# Designing a nanobody against G/U mismatch-specific DNA glycosylase

Our target is a bacterial G/U mismatch-specific DNA glycosylase.

Target sequence: MPAPVSGRQPMQSARNARTSAAKSGNHRGDGLPDILAPGLDVVFCGINPGRRAVASGHHFDGRGNRFWRVLFLAGFTPVSMTPAQDRLLPALGCGLTTVVGRATASASELAAHEFAAAAEGFVAKIRACGPRHLAFLGKAAYAGMTGRQELAWGRQAEPFAGAQAWVLPNPSGLNRAFSLDDLVAAYKALRVASASGPAKRP

Starting nanobody, numbered sequentially along the chain: QVQLQESGGGLVEAGGSLRLSCLGSGLISDLVTIGWFRQAPGKEREFVASIIQLRGSTNYADSVKGRFTISRDNAKNTVYLQMSSLKPEDTAVYYCAGVDLEVEWVWGQGTQVTVSS

Structure prediction before any mutation:
């Protein structure tokens, strides 16, 4: 005789579904779990996870990636955190996500249609947690989500999914167009803006 | 694990005010962020307001900025949402939610707010 689920209350099932939905909001597909929370100051959004990051379960866990050092030098974190400490970011008002959930060795492996397919879900995810600032790490992610071809670095004129949008240089060590100092300057501009209040208000 | 329970919902005329309360069964100060969300019938749940606990900073959705105020009283283990200048489009089920140090979400059961025209 199959075991019945009669011990489950109807309201318990609804409550459990909502809890699962919240956990799903911090997890993108079969890749790297998002680090999101209610109304963060800044959410950083990479293009997609690298294979090492997915294998470890931690964001920006690639050799030579400068993200964690840049966050520290720009003033987002009190120390240069390791990838294993990524879950501590919400206590500091920051979160992490990606536009596309599929892991690759290089973002150049992504097809244009993967960005288009991800756009609706990405907008919904950002609206669901409501960050003040959303920083796309590289022009490709922002272009893929907005369809815009003419892109400037820094703060964008139009909000994205209710957040003040920023386009910042990709922190990968493979991004030789930007020195560590260049990255720190760009990220510090966001740090200063995020310390002063809601993005949509000013 | 902290559990959250909302109260204070009800029917109110447009232009009126209402205060929602979110009471914790464990210490709300153990959550790194806590805030309010709402869901109108047939719509996606949306962010309303939040507190980042250690920093004490607050964030608001544009649609409520200037009209709603989030606050906390750790001695009463409660977070509040003071709503004023209410509009019919504020009609929704309002949820309290937060995230702990493990980035695990906790949600309340919701309280109905209905704003009549």
């Amino acid at each position: 005789m199959p075991a019945p689920v009669s011990g489950r209350q109807p309201m318990q099932s609804a409550r459990n579904a909502r809890t699962s939905a919240a956990k799903s909001g911090n997890h993108r597909g079969d890749g790297l779990p998002d680090i999101l929370a209610p109304g963060l100051d800044v959410v950083f959004c990479g293009i997609n996870p690298g294979r090492r990051a997915v294998a470890s379960g931690h964001h920006f866990d690639g050799r030579g990636n400068r993200f964690w050092r840049v966050l520290f030098l720009a003033g987002f974190t009190p120390v240069s955190m390791t990838p294993a400490q990524d879950r501590l970011l919400p206590a500091l008002g920051c979160g992490l996500t990606t536009v596309v959930g599929r892991a690759t060795a290089s973002a150049s492996e992504l097809a244009a249609h993967e960005f288009a397919a991800a756009a609706e879900g990405f907008v919904a995810k950002i609206r669901a947690c409501g960050p003040r600032h959303l920083a796309f790490l590289g022009k490709a992610a922002y272009a893929g989500m907005t369809g815009r071809q003419e892109l400037a670095w820094g703060r964008q004129a139009e909000p994205f999914a209710g957040a003040q949008a920023w386009v910042l240089p990709n922190p990968s060590g493979l991004n030789r167009a930007f020195s560590l100092d260049d990255l720190v300057a760009a990220y510090k501009a966001l740090r200063v803006a995020s310390a002063s209040g809601p993005a949509k208000r000013p | 694990q902290v559990q959250l329970q909302e109260s204070g919902g009800g029917l109110v005329e447009a232009g009126g005010s209402l205060r929602l309360s979110c009471l914790g069964s464990g210490l709300i100060s153990d959550l790194v962020t806590i805030g309010w969300f709402r869901q109108a019938p047939g719509k996606e749940r949306e962010f309303v307001a939040s507190i980042i606990q250690l920093r004490g900073s607050t964030n608001y959705a544009d649609s409520v900025k200037g009209r709603f105020t989030i606050s906390r009283d750790n001695a009463k283990n409660t977070v509040y949402l003071q709503m004023s200048s209410l509009k019919p489009e504020d009609t929704a089920v309002y949820y309290c939610a937060g995230v702990d140090l493990e980035v695990e979400w906790v949600w309340g059961q919701g309280t109905q707010v209905t704003v009549s025209s």

Every structure and outcome here is a computed prediction, not a measurement.

## CDR2 and the end of CDR3

We begin with L54I in the nanobody's CDR2, and the modelled interface is essentially unchanged. Leucine rests against target A91, while isoleucine only grazes it in a shifted pose, so that contact seems to matter little. The starting nanobody remains our working design.

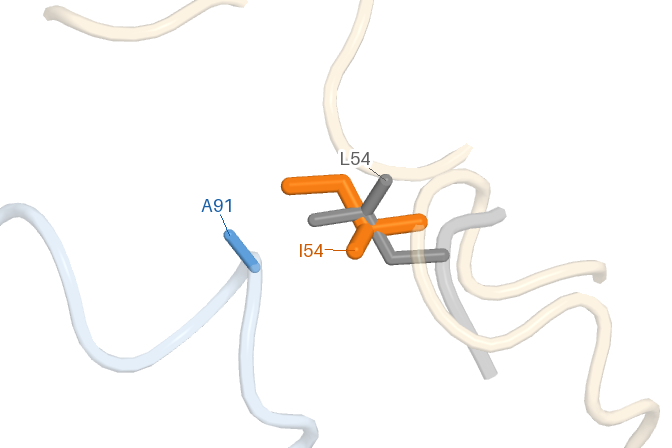
L54I near target A91, with the old side chain in gray, the new one in orange and the target in blue. Throughout, dashed lines are the polar contacts of just the one model drawn; the discussion ignores those that don't recur across predictions.

Over in CDR3, we try W105Y, and the variant is expected to be a weaker binder. Tryptophan covers target L36, A37 and P38 and hydrogen-bonds to the L36 backbone. Tyrosine reaches target G25 as the pose moves, but loses A37 and the bond. An aromatic ring alone is apparently not enough.

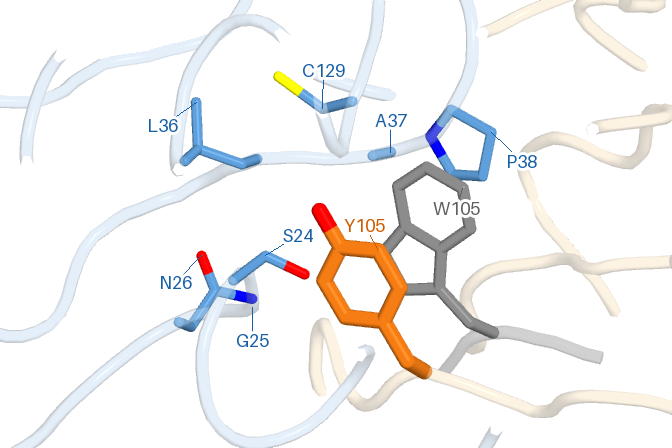
W105Y with target G25, L36, A37 and P38.

## Around the target loop from L36 to D41

Now we pair T33W in CDR1 with L101Q in CDR3, and the modelled interface deteriorates sharply. Threonine sat against target A37, and leucine just brushed target R87. The variant cannot be placed reliably. Crowding by tryptophan is plausible, but we cannot separate the two mutations.

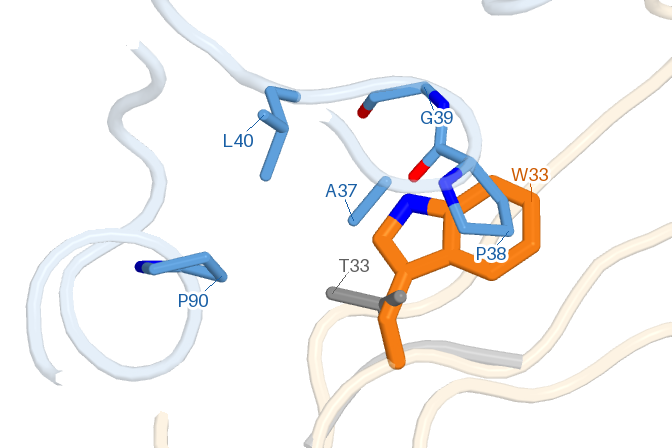
T33W laid onto the earlier pose, with target A37, P38 and P90.

With S50T in CDR2 and E104Q in CDR3, we expect a much weaker binder. Threonine still touches target P38 and G39 but lacks serine's hydrogen bond to the G39 backbone. Glutamine adds only a faint contact with target R8. The pose shifts, bringing binder T33 against target P38 and taking binder W105 off target L36.

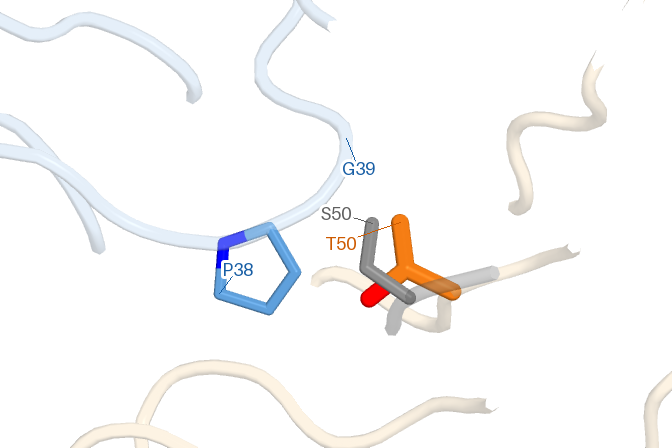
S50T beside target P38 and G39.

Next comes R55H in CDR2, and the modelled interface deteriorates. Arginine forms a salt bridge with target D41 and both leans on target L92 and hydrogen-bonds to its backbone. Histidine, shorter and mostly uncharged, hardly reaches either and seems to offer nothing in exchange.

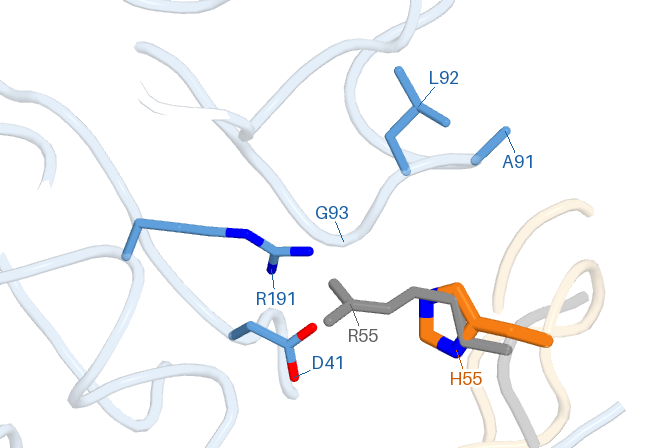
R55H with target D41, A91 and L92.

What about S50T by itself? The modelled interface deteriorates severely, and no dependable pose emerges. So this mutation is damaging even without E104Q. Serine lies close against target P38 and G39, where there is probably no room for an extra methyl group.

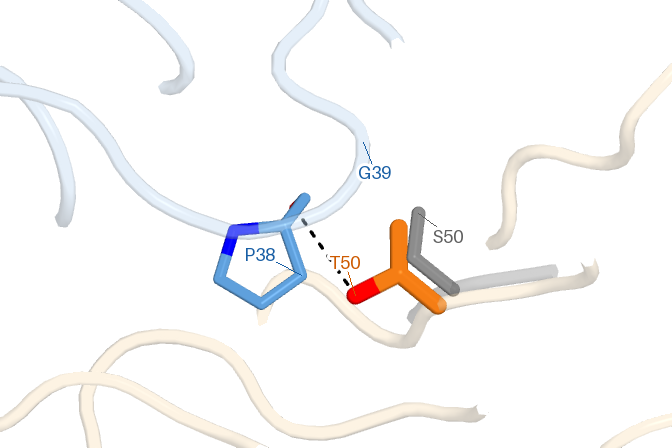
The single mutation S50T, with target P38 and G39.

The CDR3 mutation V99W is expected to give a far weaker binder. Valine nestles against target A37 and P38, whereas the variant finds no convincing placement. Presumably the large indole ring cannot fit the same space.

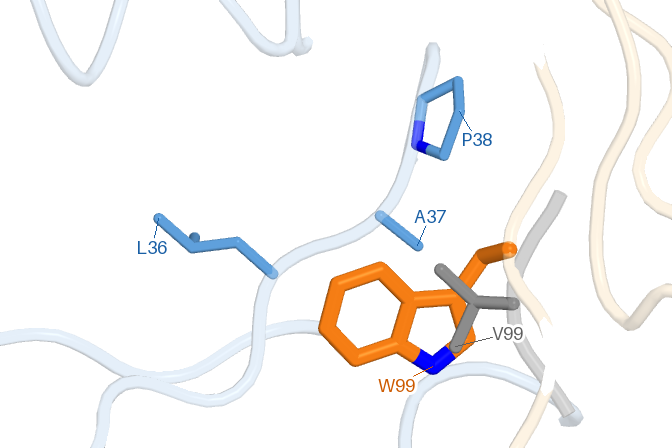
V99W with target L36, A37 and P38.

Back in CDR2, we make S57R, and the modelled interface improves. Serine had no consistent partner. As the pose adjusts, the long, positive arginine reaches target D41 and forms a salt bridge, the likely source of the gain. S57R enters the working design.

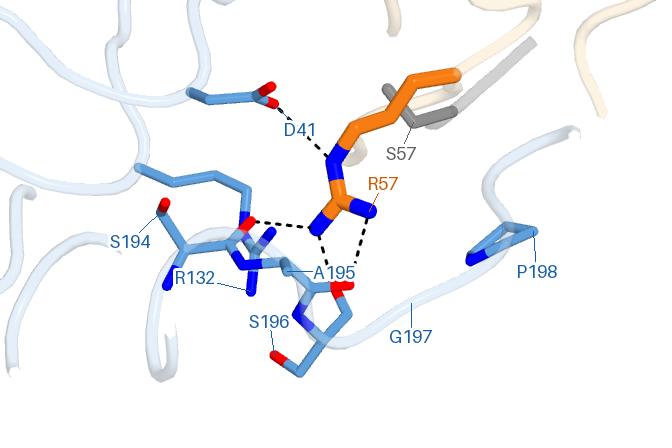
S57R with target D41, R132 and S194.

## CDR3, CDR1 and their neighbours

From there, V103S in CDR3 yields what is expected to be a much weaker binder. Valine lies against target N26, I35 and R87, while serine keeps only a backbone hydrogen bond to N26. Binder W105 also loses its hold on target L36, which suggests that valine's nonpolar packing steadies this stretch of CDR3.

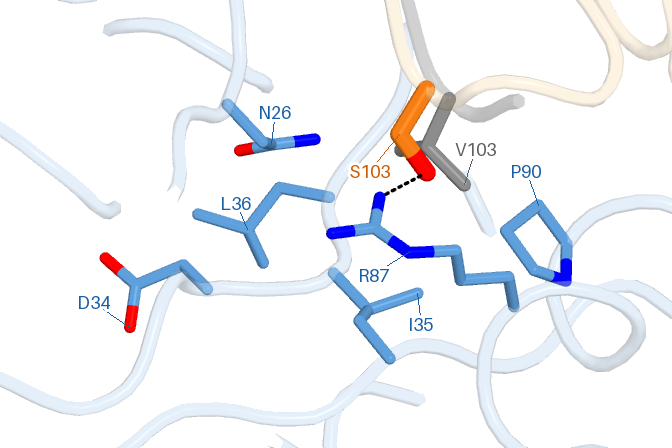
V103S with target N26, I35 and R87.

When we make T33N in CDR1, the modelled interface improves. Asparagine keeps the contact with target A37, adds P38 and hydrogen-bonds to the P38 backbone. Matching an amide to that backbone seems to outweigh binder V32 losing touch with target P90. We carry T33N forward.

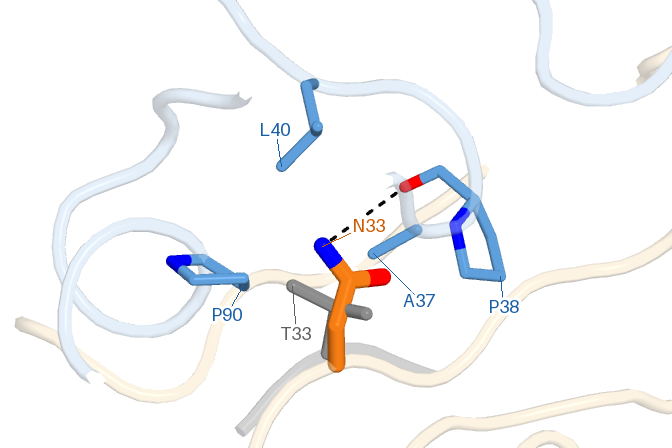
T33N with target A37, P38 and P90.

One residue along, I34L leaves the modelled interface about where it was. Both side chains are hydrophobic, and the residue makes only marginal contact with target P38 either way. We keep isoleucine.

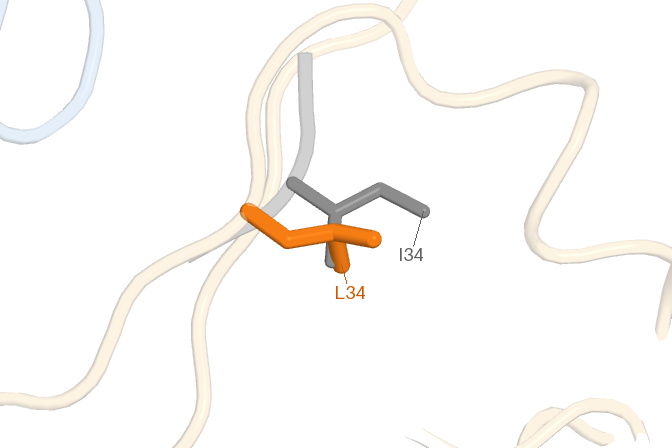
I34L, with no target residue close enough to be drawn.

Combine S50N in CDR2 with W105I in CDR3, and the modelled interface deteriorates drastically. The original residues hydrogen-bond to the target backbone at G39 and L36, respectively. With both replaced, there is no trustworthy pose, and we cannot say how much each mutation costs.

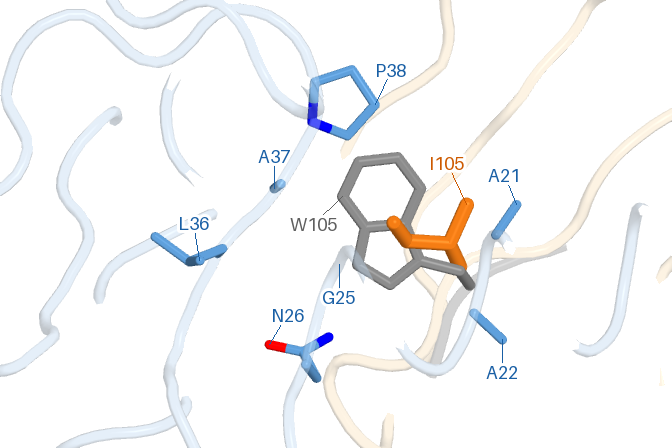
W105I laid onto the earlier pose, with target L36, A37 and P38.

## The target helix from R87 to L92 and the adjacent loop

Our next trial, L54P in CDR2, is expected to make a far weaker binder. By now leucine only skims target A91 and L92, and proline still skims A91, so the local contacts explain little. Proline may distort the CDR2 backbone, since the pose moves and binder R57 loses a hydrogen bond to target S194.

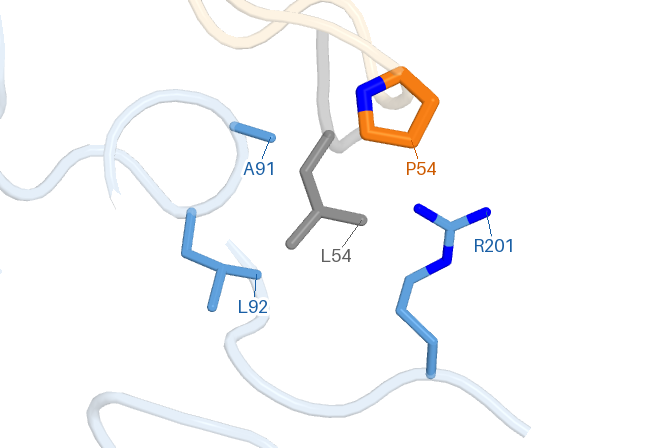
L54P with target A91 and L92.

E102M in CDR3 makes no appreciable difference to the modelled interface. Glutamate and methionine each just brush target R87, so the negative charge appears to contribute little. The working design keeps glutamate.

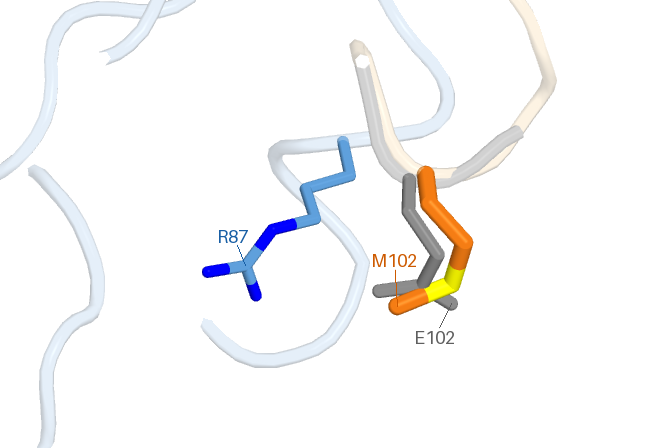
E102M beside target R87.

Now take N33F and G35V together in CDR1: the modelled interface deteriorates steeply. Phenylalanine cannot supply asparagine's hydrogen bond to target P38, and valine adds bulk where glycine lay near that same residue. Either could be responsible, and we have no reliable pose to inspect.

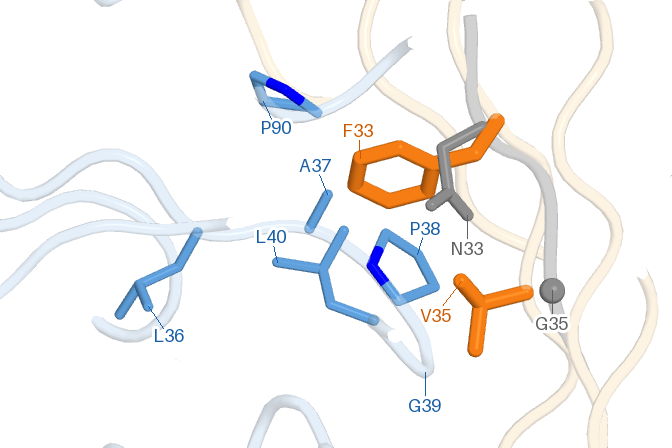
N33F and G35V laid onto the earlier pose, with target A37, P38 and P90.

With V103Y in CDR3, the nanobody is expected to be a much weaker binder. Tyrosine keeps valine's contacts with target I35 and R87, adds P90 and hydrogen-bonds to the R87 backbone. Binder L54 even gains a backbone bond to target A91. But in the shifted pose, binder W105 and R57 lose their bonds to target L36 and S194. The larger ring seems to buy local contacts at the expense of the overall fit.

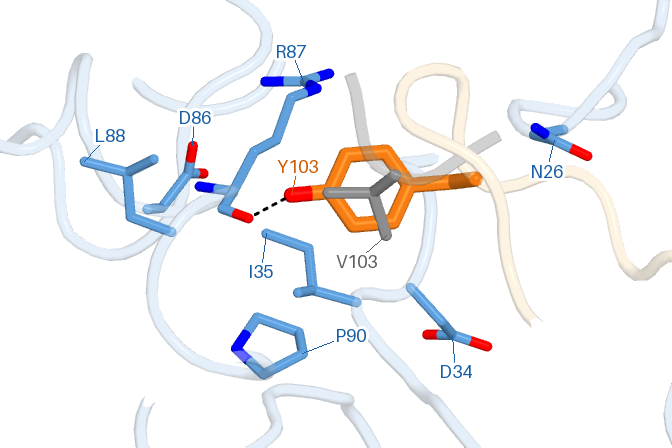
V103Y with target I35, R87 and P90.

We then pair V32P in CDR1 with R55I in CDR2, and the modelled interface improves. Proline keeps valine's contact with target A91. Binder R55 no longer has a steady partner at this stage, and isoleucine now lies against target L92, a natural hydrophobic match. As the pose shifts, binder N33 moves its packing and hydrogen bond from target P38 to P90. We cannot credit either mutation alone, and both join the working design.

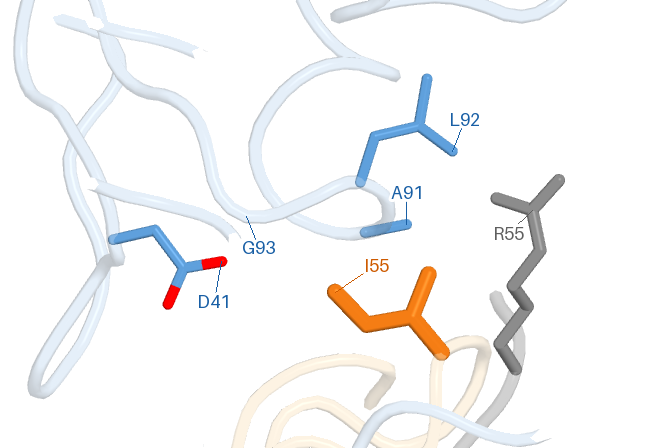
R55I with target D41, A91, L92 and G93.

## The interface as a whole

The best design carries V32P, T33N, R55I and S57R. Its modelled pose is well defined, and it is expected to be a far stronger binder than the starting nanobody.

Final sequence: QVQLQESGGGLVEAGGSLRLSCLGSGLISDLPNIGWFRQAPGKEREFVASIIQLIGRTNYADSVKGRFTISRDNAKNTVYLQMSSLKPEDTAVYYCAGVDLEVEWVWGQGTQVTVSS

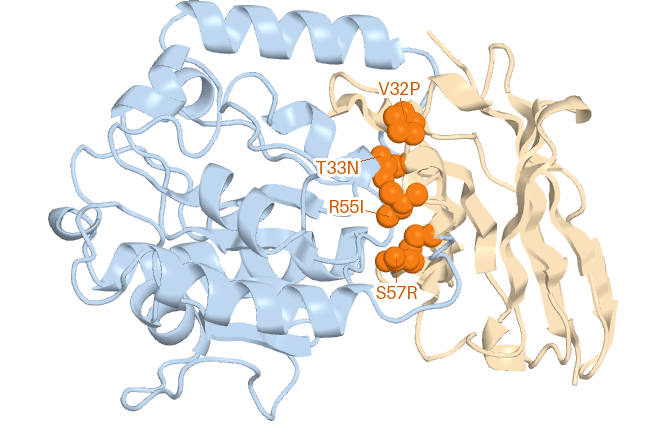
The final complex, with the target in pale blue, the binder in pale orange and the mutated side chains as orange spheres.

So what does this target want? The predictions favor a close fit around its L36–G39 loop, secured by hydrogen bonds to the backbone. On the binder, that means tryptophan at 105, a small serine at 50 and asparagine at 59. Compact valines at 99 and 103 and the framework aromatics F37 and F47 provide the surrounding packing.

Beyond that core, they favor arginine at binder position 57 to pair with target D41, and a small amide at 33 that can bond to the target backbone. With those in place, proline at 32 and isoleucine at 55, tested only together, suit the nonpolar target residues A91 and L92.

They disfavor extra bulk at binder positions 50 and 99, serine or tyrosine at 103, proline at 54 and, in the starting design, histidine at 55. Large aromatics at 33 are suspect, though never tested alone. Above all, they favor preserving the bond from binder W105 to target L36, even when a mutation offers new contacts elsewhere.